Student: A tryptophan on one of the target's helices stands out at this site. The target is a DUF6876 family protein from Flavobacterium, possibly just one domain: MGTQVLSANDSLKGYHGGEKIFINPTTKIQYTEGIREIAIKSESFWFLDIIASYQKELRNESFQAWKLEREYSYSLVNDIKVVGQRKSCFNIVCEDGNDKVLINQHLIFSDFPFDEYIVWSIDGIIILPAEY

The starting nanobody, numbered sequentially rather than by an antibody scheme, is: QVQLVESGGGLVQAGGSLRLSCAASGRTISTYSMAWFRQAPGKEREFVAAVYYKGNTFYADSVKGRFTISRDNAKNTVFLQMNSLKPEDTAVYYCAAVPMPAVTSRPGFWAYWGQGTQVTVSS

Here is the predicted structure of the unmutated complex.
Amino acid sequence: MGTQVLSANDSLKGYHGGEKIFINPTTKIQYTEGIREIAIKSESFWFLDIIASYQKELRNESFQAWKLEREYSYSLVNDIKVVGQRKSCFNIVCEDGNDKVLINQHLIFSDFPFDEYIVWSIDGIIILPAEY
Amino acid sequence: QVQLVESGGGLVQAGGSLRLSCAASGRTISTYSMAWFRQAPGKEREFVAAVYYKGNTFYADSVKGRFTISRDNAKNTVFLQMNSLKPEDTAVYYCAAVPMPAVTSRPGFWAYWGQGTQVTVSS
């Protein structure tokens, strides 16, 4: 029996995609309507701000795969790793299109309601993978 | 725009206590996560403590049990109570803020910074 992972990517009921692109006036990061809906629903605009904070460093990476992933505790039962409690800390990982880790940042705490959230940056626009 | 001003630093003997204050202006801090960082000469700025906007607190291992962060949203102020001070606590202490429901020890995450206040702990 696997553990059910609550994905923010699966949280948009009735979403059909839009063509609107939004811009944060301070960071200038661009994002789609789907990204905006999740950021509002889950109070996760801070995740976009973290992504924006790396864009100078990542200026030569036209494709970026970002993952916000909750940490879990583990225990061993008969030498089998058993997932314990959901922690309130997370890892933020950015990879390029070739599985190379570009950024790995630990979050000490967030009350983000999901266990994972995957977004892509393509030519400076943050999108949901399903929008590609 | 948030401006942060630290106060309460000074010279104190080892084993002593100090209370730092960080007064915020420009906006209320009720929706901000707040933190204290410190920087000793020749070292990188390091995380000391944070308080999430809903009240949860977090501490670097080196200060757990000795330092207490708190916030008073009505006074728009954050405090750092420092007890059992050691010479290695000597540093400039900086208040930081971010309008976000997340906490990290990465200095680049924090949007607003104060000018710092010197704490010197003599042996």

Tutor: That is the target's Trp46, which meets the binder's CDR3 loop. The target's stretch from Gln105 to Asp111 runs from a strand into a loop and meets both CDR2 and CDR3. All structures and outcomes here are computed, so they are plausible but unverified.

Student: Does S33N, in CDR1, leave binding unchanged?

Tutor: No, predicted binding goes up, and the swap is kept. Neither serine nor asparagine steadily touches the target, so any effect is probably indirect. Elsewhere, the binder's Asn56 gains contact with target Phe109, and the binder's own Phe109 with target Ser53, while binder Arg106 leaves target Gln105.

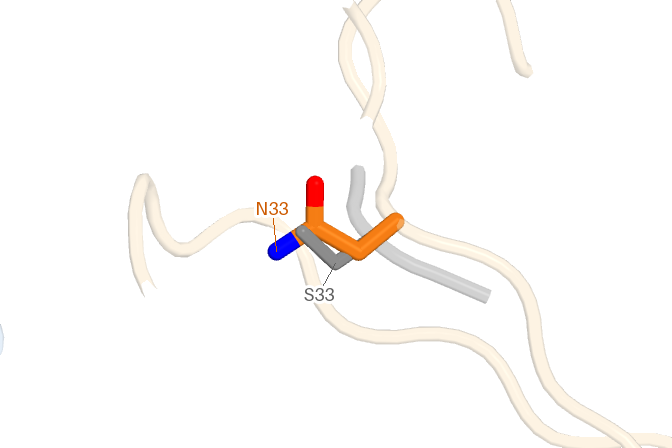
S33N, with no target residue near enough to draw; close-ups show old side chains in gray, new ones in orange and target residues in blue. Each close-up shows one of several predicted models, with close polar atoms joined by dashes; the text counts only contacts that most of the models share.

Student: True or false: compared with the best design so far, V103I in CDR3 changes binding very little.

Tutor: True, as modelled, and valine stays. Both residues form backbone hydrogen bonds with target Ile108 and Phe109. Valine's side chain rests against both, isoleucine's only against Ile108, so the extra carbon seems to buy nothing.

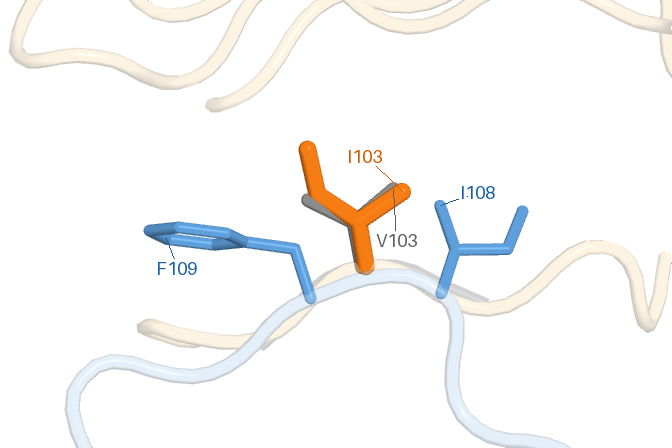
V103I beside target Ile108 and Phe109.

Student: Would F58R, in CDR2, improve our hit?

Tutor: No, a large predicted setback. The binder's Phe58 lies against target Ile108 and Phe109, and with arginine no reliable complex emerges. A charged side chain is probably a poor partner for that greasy pair.

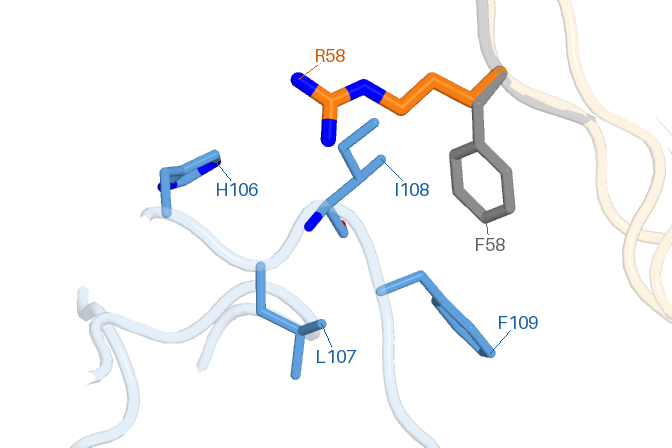
F58R laid onto the earlier design's pose, near target Leu107, Ile108 and Phe109.

Student: Does P101W, in CDR3, leave binding unchanged?

Tutor: No, computed binding goes down. Proline sits against target Trp46; tryptophan keeps that contact and also reaches Glu43. A bulky, largely nonpolar ring may be a poor neighbour for that acid.

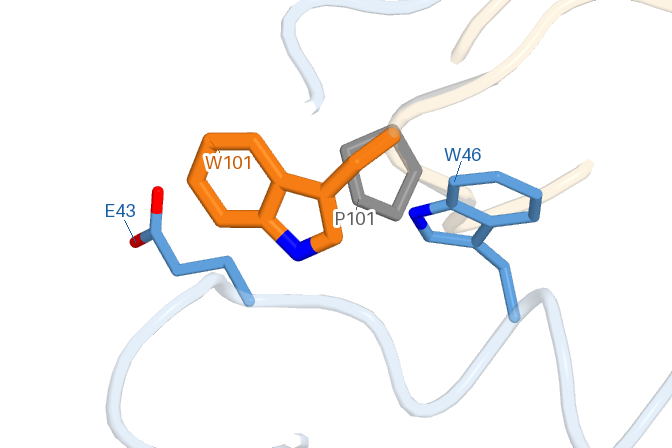
P101W beside target Glu43 and Trp46.

Student: True or false: F58I changes binding very little.

Tutor: False; predicted binding deteriorates sharply. Isoleucine still touches target Ile108 and Phe109, but binder Thr104 loses its hydrogen bond to target Gln105. Being hydrophobic is apparently not enough here, and phenylalanine's broad, flat shape may matter.

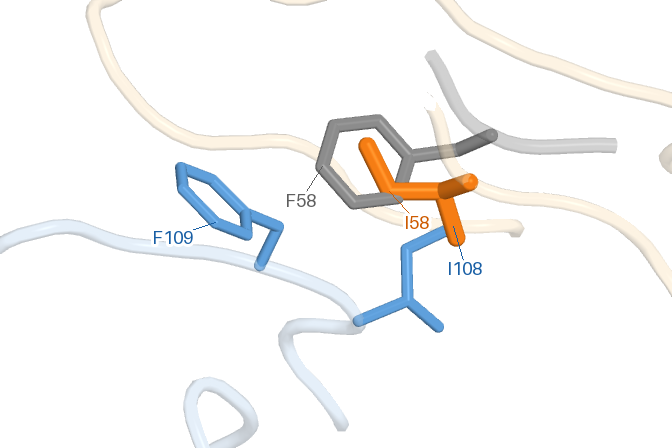
F58I beside target Ile108 and Phe109.

Student: Would T104R, in CDR3, improve on the best design so far?

Tutor: No, it is predicted to be a major setback. Threonine hydrogen-bonds to target Gln105, whereas the arginine variant has no dependable placement. A short hydroxyl side chain probably fits against the target's strand where a long, charged one struggles.

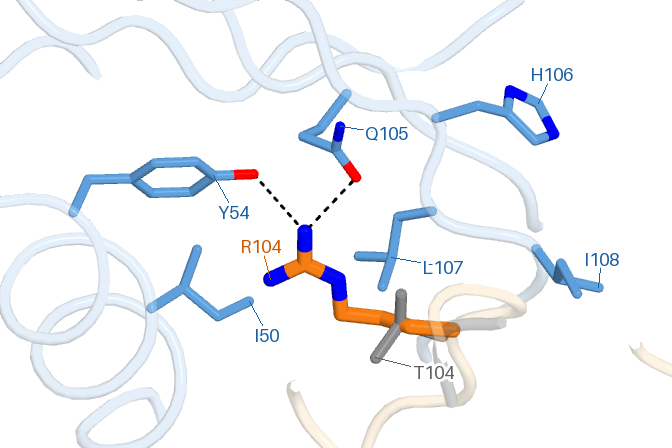
T104R near target Tyr54, Gln105, His106 and Leu107.

Student: Do K54L and N56G in CDR2, together with V103R and T104M, leave binding unchanged?

Tutor: No, modelled binding falls steeply, and the docking becomes uncertain. These swaps remove the lysine that forms a salt bridge with target Asp111, the asparagine touching target Phe109, the valine against target Ile108 and Phe109, and the hydroxyl bonded to target Gln105. Any of them could contribute, so none can be singled out.

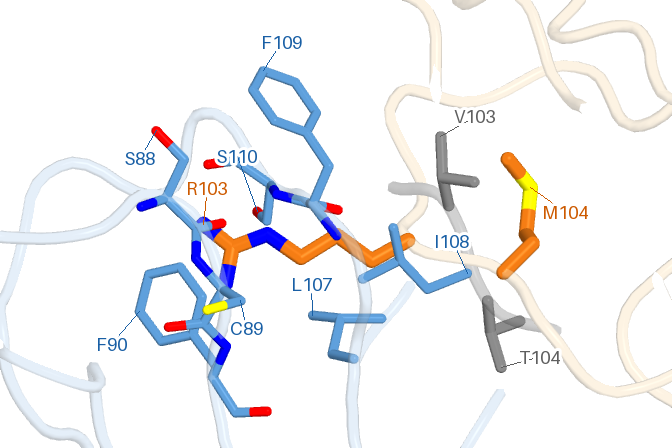
V103R and T104M laid onto the earlier design's pose, near target Leu107, Ile108, Phe109 and Ser110.

Student: True or false: V103A changes binding very little.

Tutor: False; expected binding deteriorates badly, with no trustworthy pose. Alanine could in principle make the same backbone bonds to target Ile108 and Phe109, so valine's branched side chain probably supplies packing that holds the pairing in place.

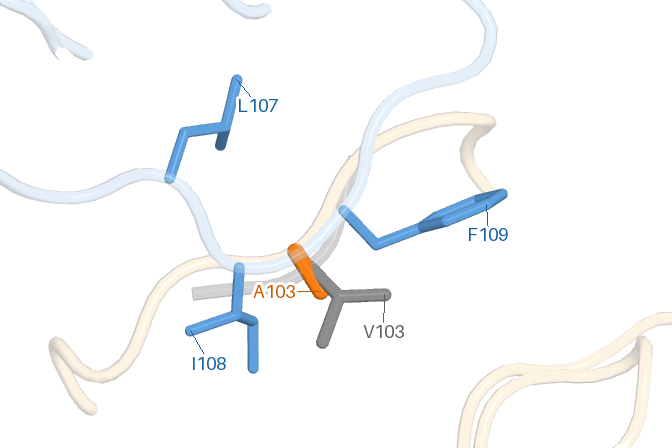
V103A near target Leu107, Ile108 and Phe109.

Student: Would A102L, in CDR3, improve our hit?

Tutor: No, the prediction is a lateral change, so alanine stays. Both residues touch target Trp46 and Leu107, while binder Asn56 loses contact with target Phe109. There seems to be room for leucine, but little reward.

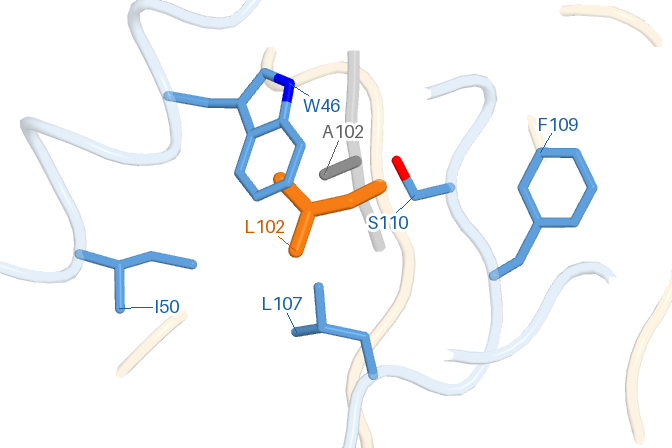
A102L near target Trp46, Ile50 and Leu107.

Student: Does P101R leave binding unchanged?

Tutor: No, predicted binding goes up, and this becomes the best design so far. Arginine keeps proline's contact with target Trp46, adds a salt bridge to Glu43, and hydrogen-bonds through its backbone to Ser110. Tryptophan also reached Glu43 yet fared worse, which suggests that matching the charge matters more than filling the space.

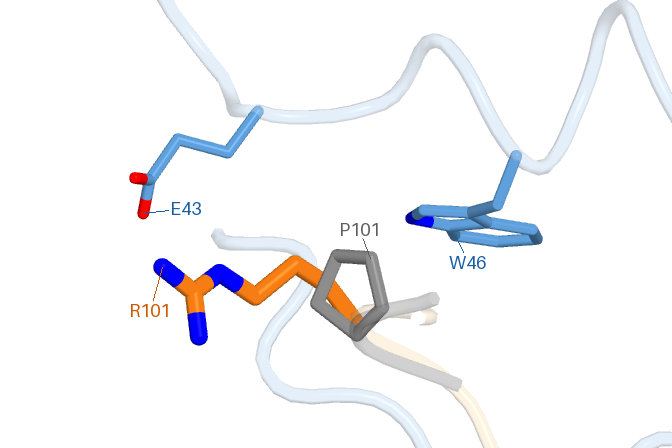
P101R beside target Glu43 and Trp46.

Student: True or false: against that design, V103T changes binding very little.

Tutor: False; computed binding is far worse, and no convincing complex forms. Threonine has nearly valine's shape, with a hydroxyl replacing one methyl. Since isoleucine was tolerated and alanine was not, the spot against target Ile108 and Phe109 appears to need both enough bulk and a nonpolar surface.

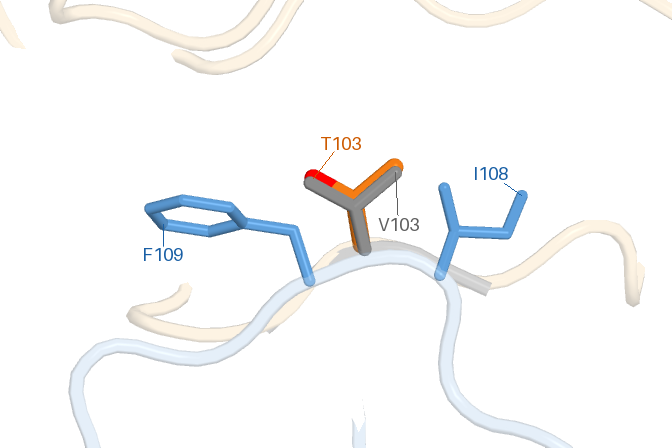
V103T beside target Ile108 and Phe109.

Student: Would M100L, T104S, S105V and R106D together, all in CDR3, improve our hit?

Tutor: Yes, a predicted improvement, and all four are carried forward. Leucine touches target Ile50 as well as Trp46, methionine's partner. Serine keeps threonine's bond to target Gln105 and adds one to the His106 backbone. Valine packs against target Ile108, which the old serine only grazed. Aspartate gives up arginine's hydrogen bond and packing with target Tyr54, and merely brushes Gln105.

Meanwhile, binder Phe109 moves from target Ser53 to Leu107, and the framework's Phe47 leaves target Ile108. Better nonpolar packing and the added hydrogen bond may outweigh the losses, but no single swap can take the credit.

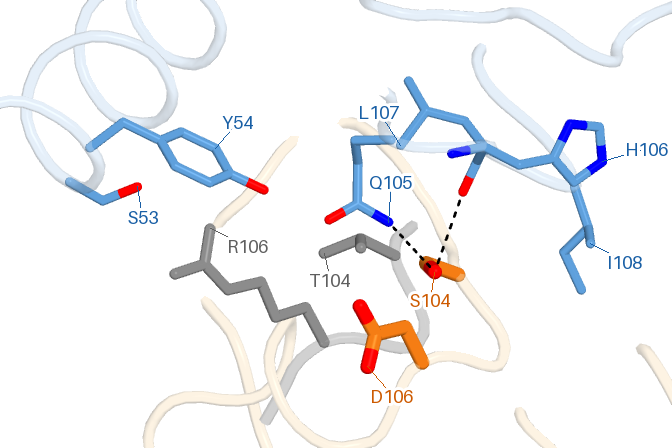
T104S and R106D near target Tyr54, Gln105, His106 and Ile108.

Student: Does S104R leave binding unchanged?

Tutor: No, modelled binding drops a long way. Arginine bonds to target Tyr54 and leans on Gln105 and Leu107, but serine's hydrogen bonds to Gln105 and His106 are gone. Binder Leu100 also loses target Ile50, and binder Phe109 loses target Leu107. As with T104R, the long side chain probably disturbs how the loop sits.

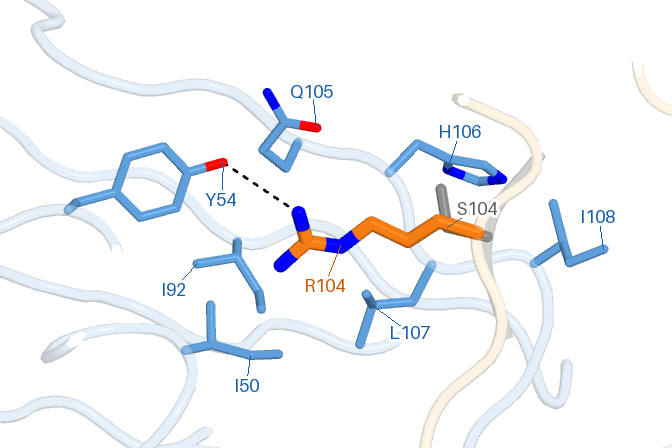
S104R near target Tyr54, Gln105, His106 and Leu107.

Student: True or false: A102F changes binding very little.

Tutor: False; predicted binding deteriorates. Phenylalanine adds target Ile50 and Ser110 to alanine's partners, Trp46 and Leu107. However, binder Leu100 loses both Trp46 and Ile50, and binder Ser104 loses its bond to the target's His106 backbone. The ring seems to crowd out its neighbours in a space that could still accommodate leucine.

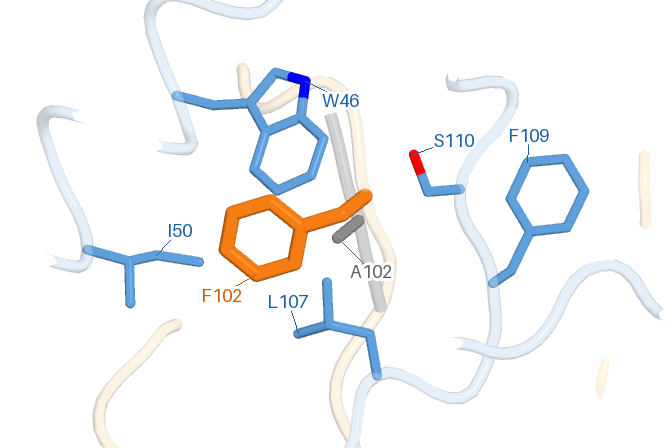
A102F near target Trp46, Ile50, Leu107 and Ser110.

Student: Would F58Y, L100K, S104R and F109R together improve on the best design so far?

Tutor: No, a severe predicted setback, with no reliable placement. Charges replace the binder's nonpolar contacts with target Trp46, Ile50 and Leu107, and the ring facing target Ile108 and Phe109 gains a hydroxyl. S104R already fared very poorly alone, so this says little about the other swaps individually.

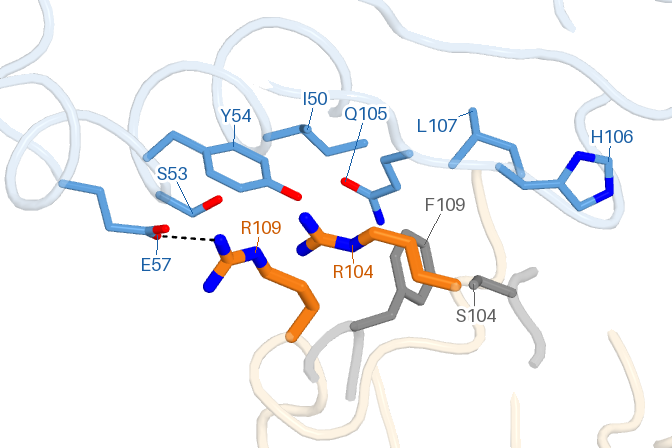
S104R and F109R near target Ile50, Tyr54, Gln105 and Leu107.

Student: Which design comes out best overall?

Tutor: The one combining S33N, M100L, P101R, T104S, S105V and R106D. It is predicted to bind far better than the start, with a confidently modelled interface. Its sequence is: QVQLVESGGGLVQAGGSLRLSCAASGRTISTYNMAWFRQAPGKEREFVAAVYYKGNTFYADSVKGRFTISRDNAKNTVFLQMNSLKPEDTAVYYCAAVPLRAVSVDPGFWAYWGQGTQVTVSS

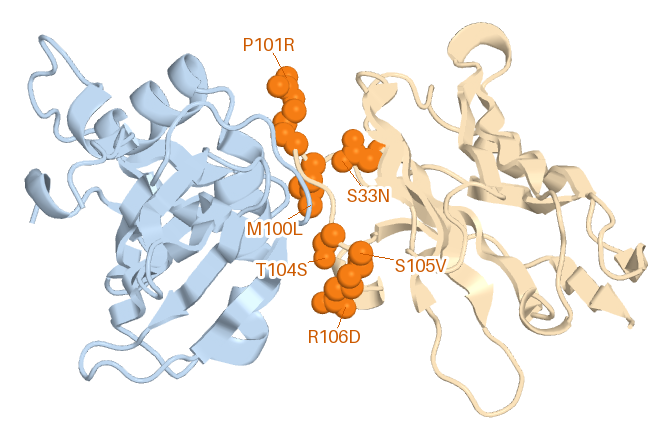
The whole final complex, with the target pale blue, the binder pale orange and side chains that differ from the start as orange spheres.

Student: So what does this target want from a binder?

Tutor: The predictions favor a nonpolar centre with matched charges around it. Against target Ile108 and Phe109, they favor phenylalanine at binder position 58 and valine or isoleucine at 103, whose backbone pairs with the target's. Position 101 does best with arginine, beside target Trp46 and Glu43. Position 102 suits alanine or leucine, and 104 a small hydroxyl side chain bonding to the target's strand.

The best design also sets Leu100 against target Trp46 and Ile50, Val105 against target Ile108, its own Phe109 against target Leu107, and Tyr52 and Lys54 against target Asp111, though none of these was changed on its own.

The predictions argue against arginine or isoleucine at 58, tryptophan at 101, phenylalanine at 102, a smaller or polar side chain at 103, and arginine at 104. Extra reach appears to pay only when the chemistry matches and neighbouring residues keep their hold.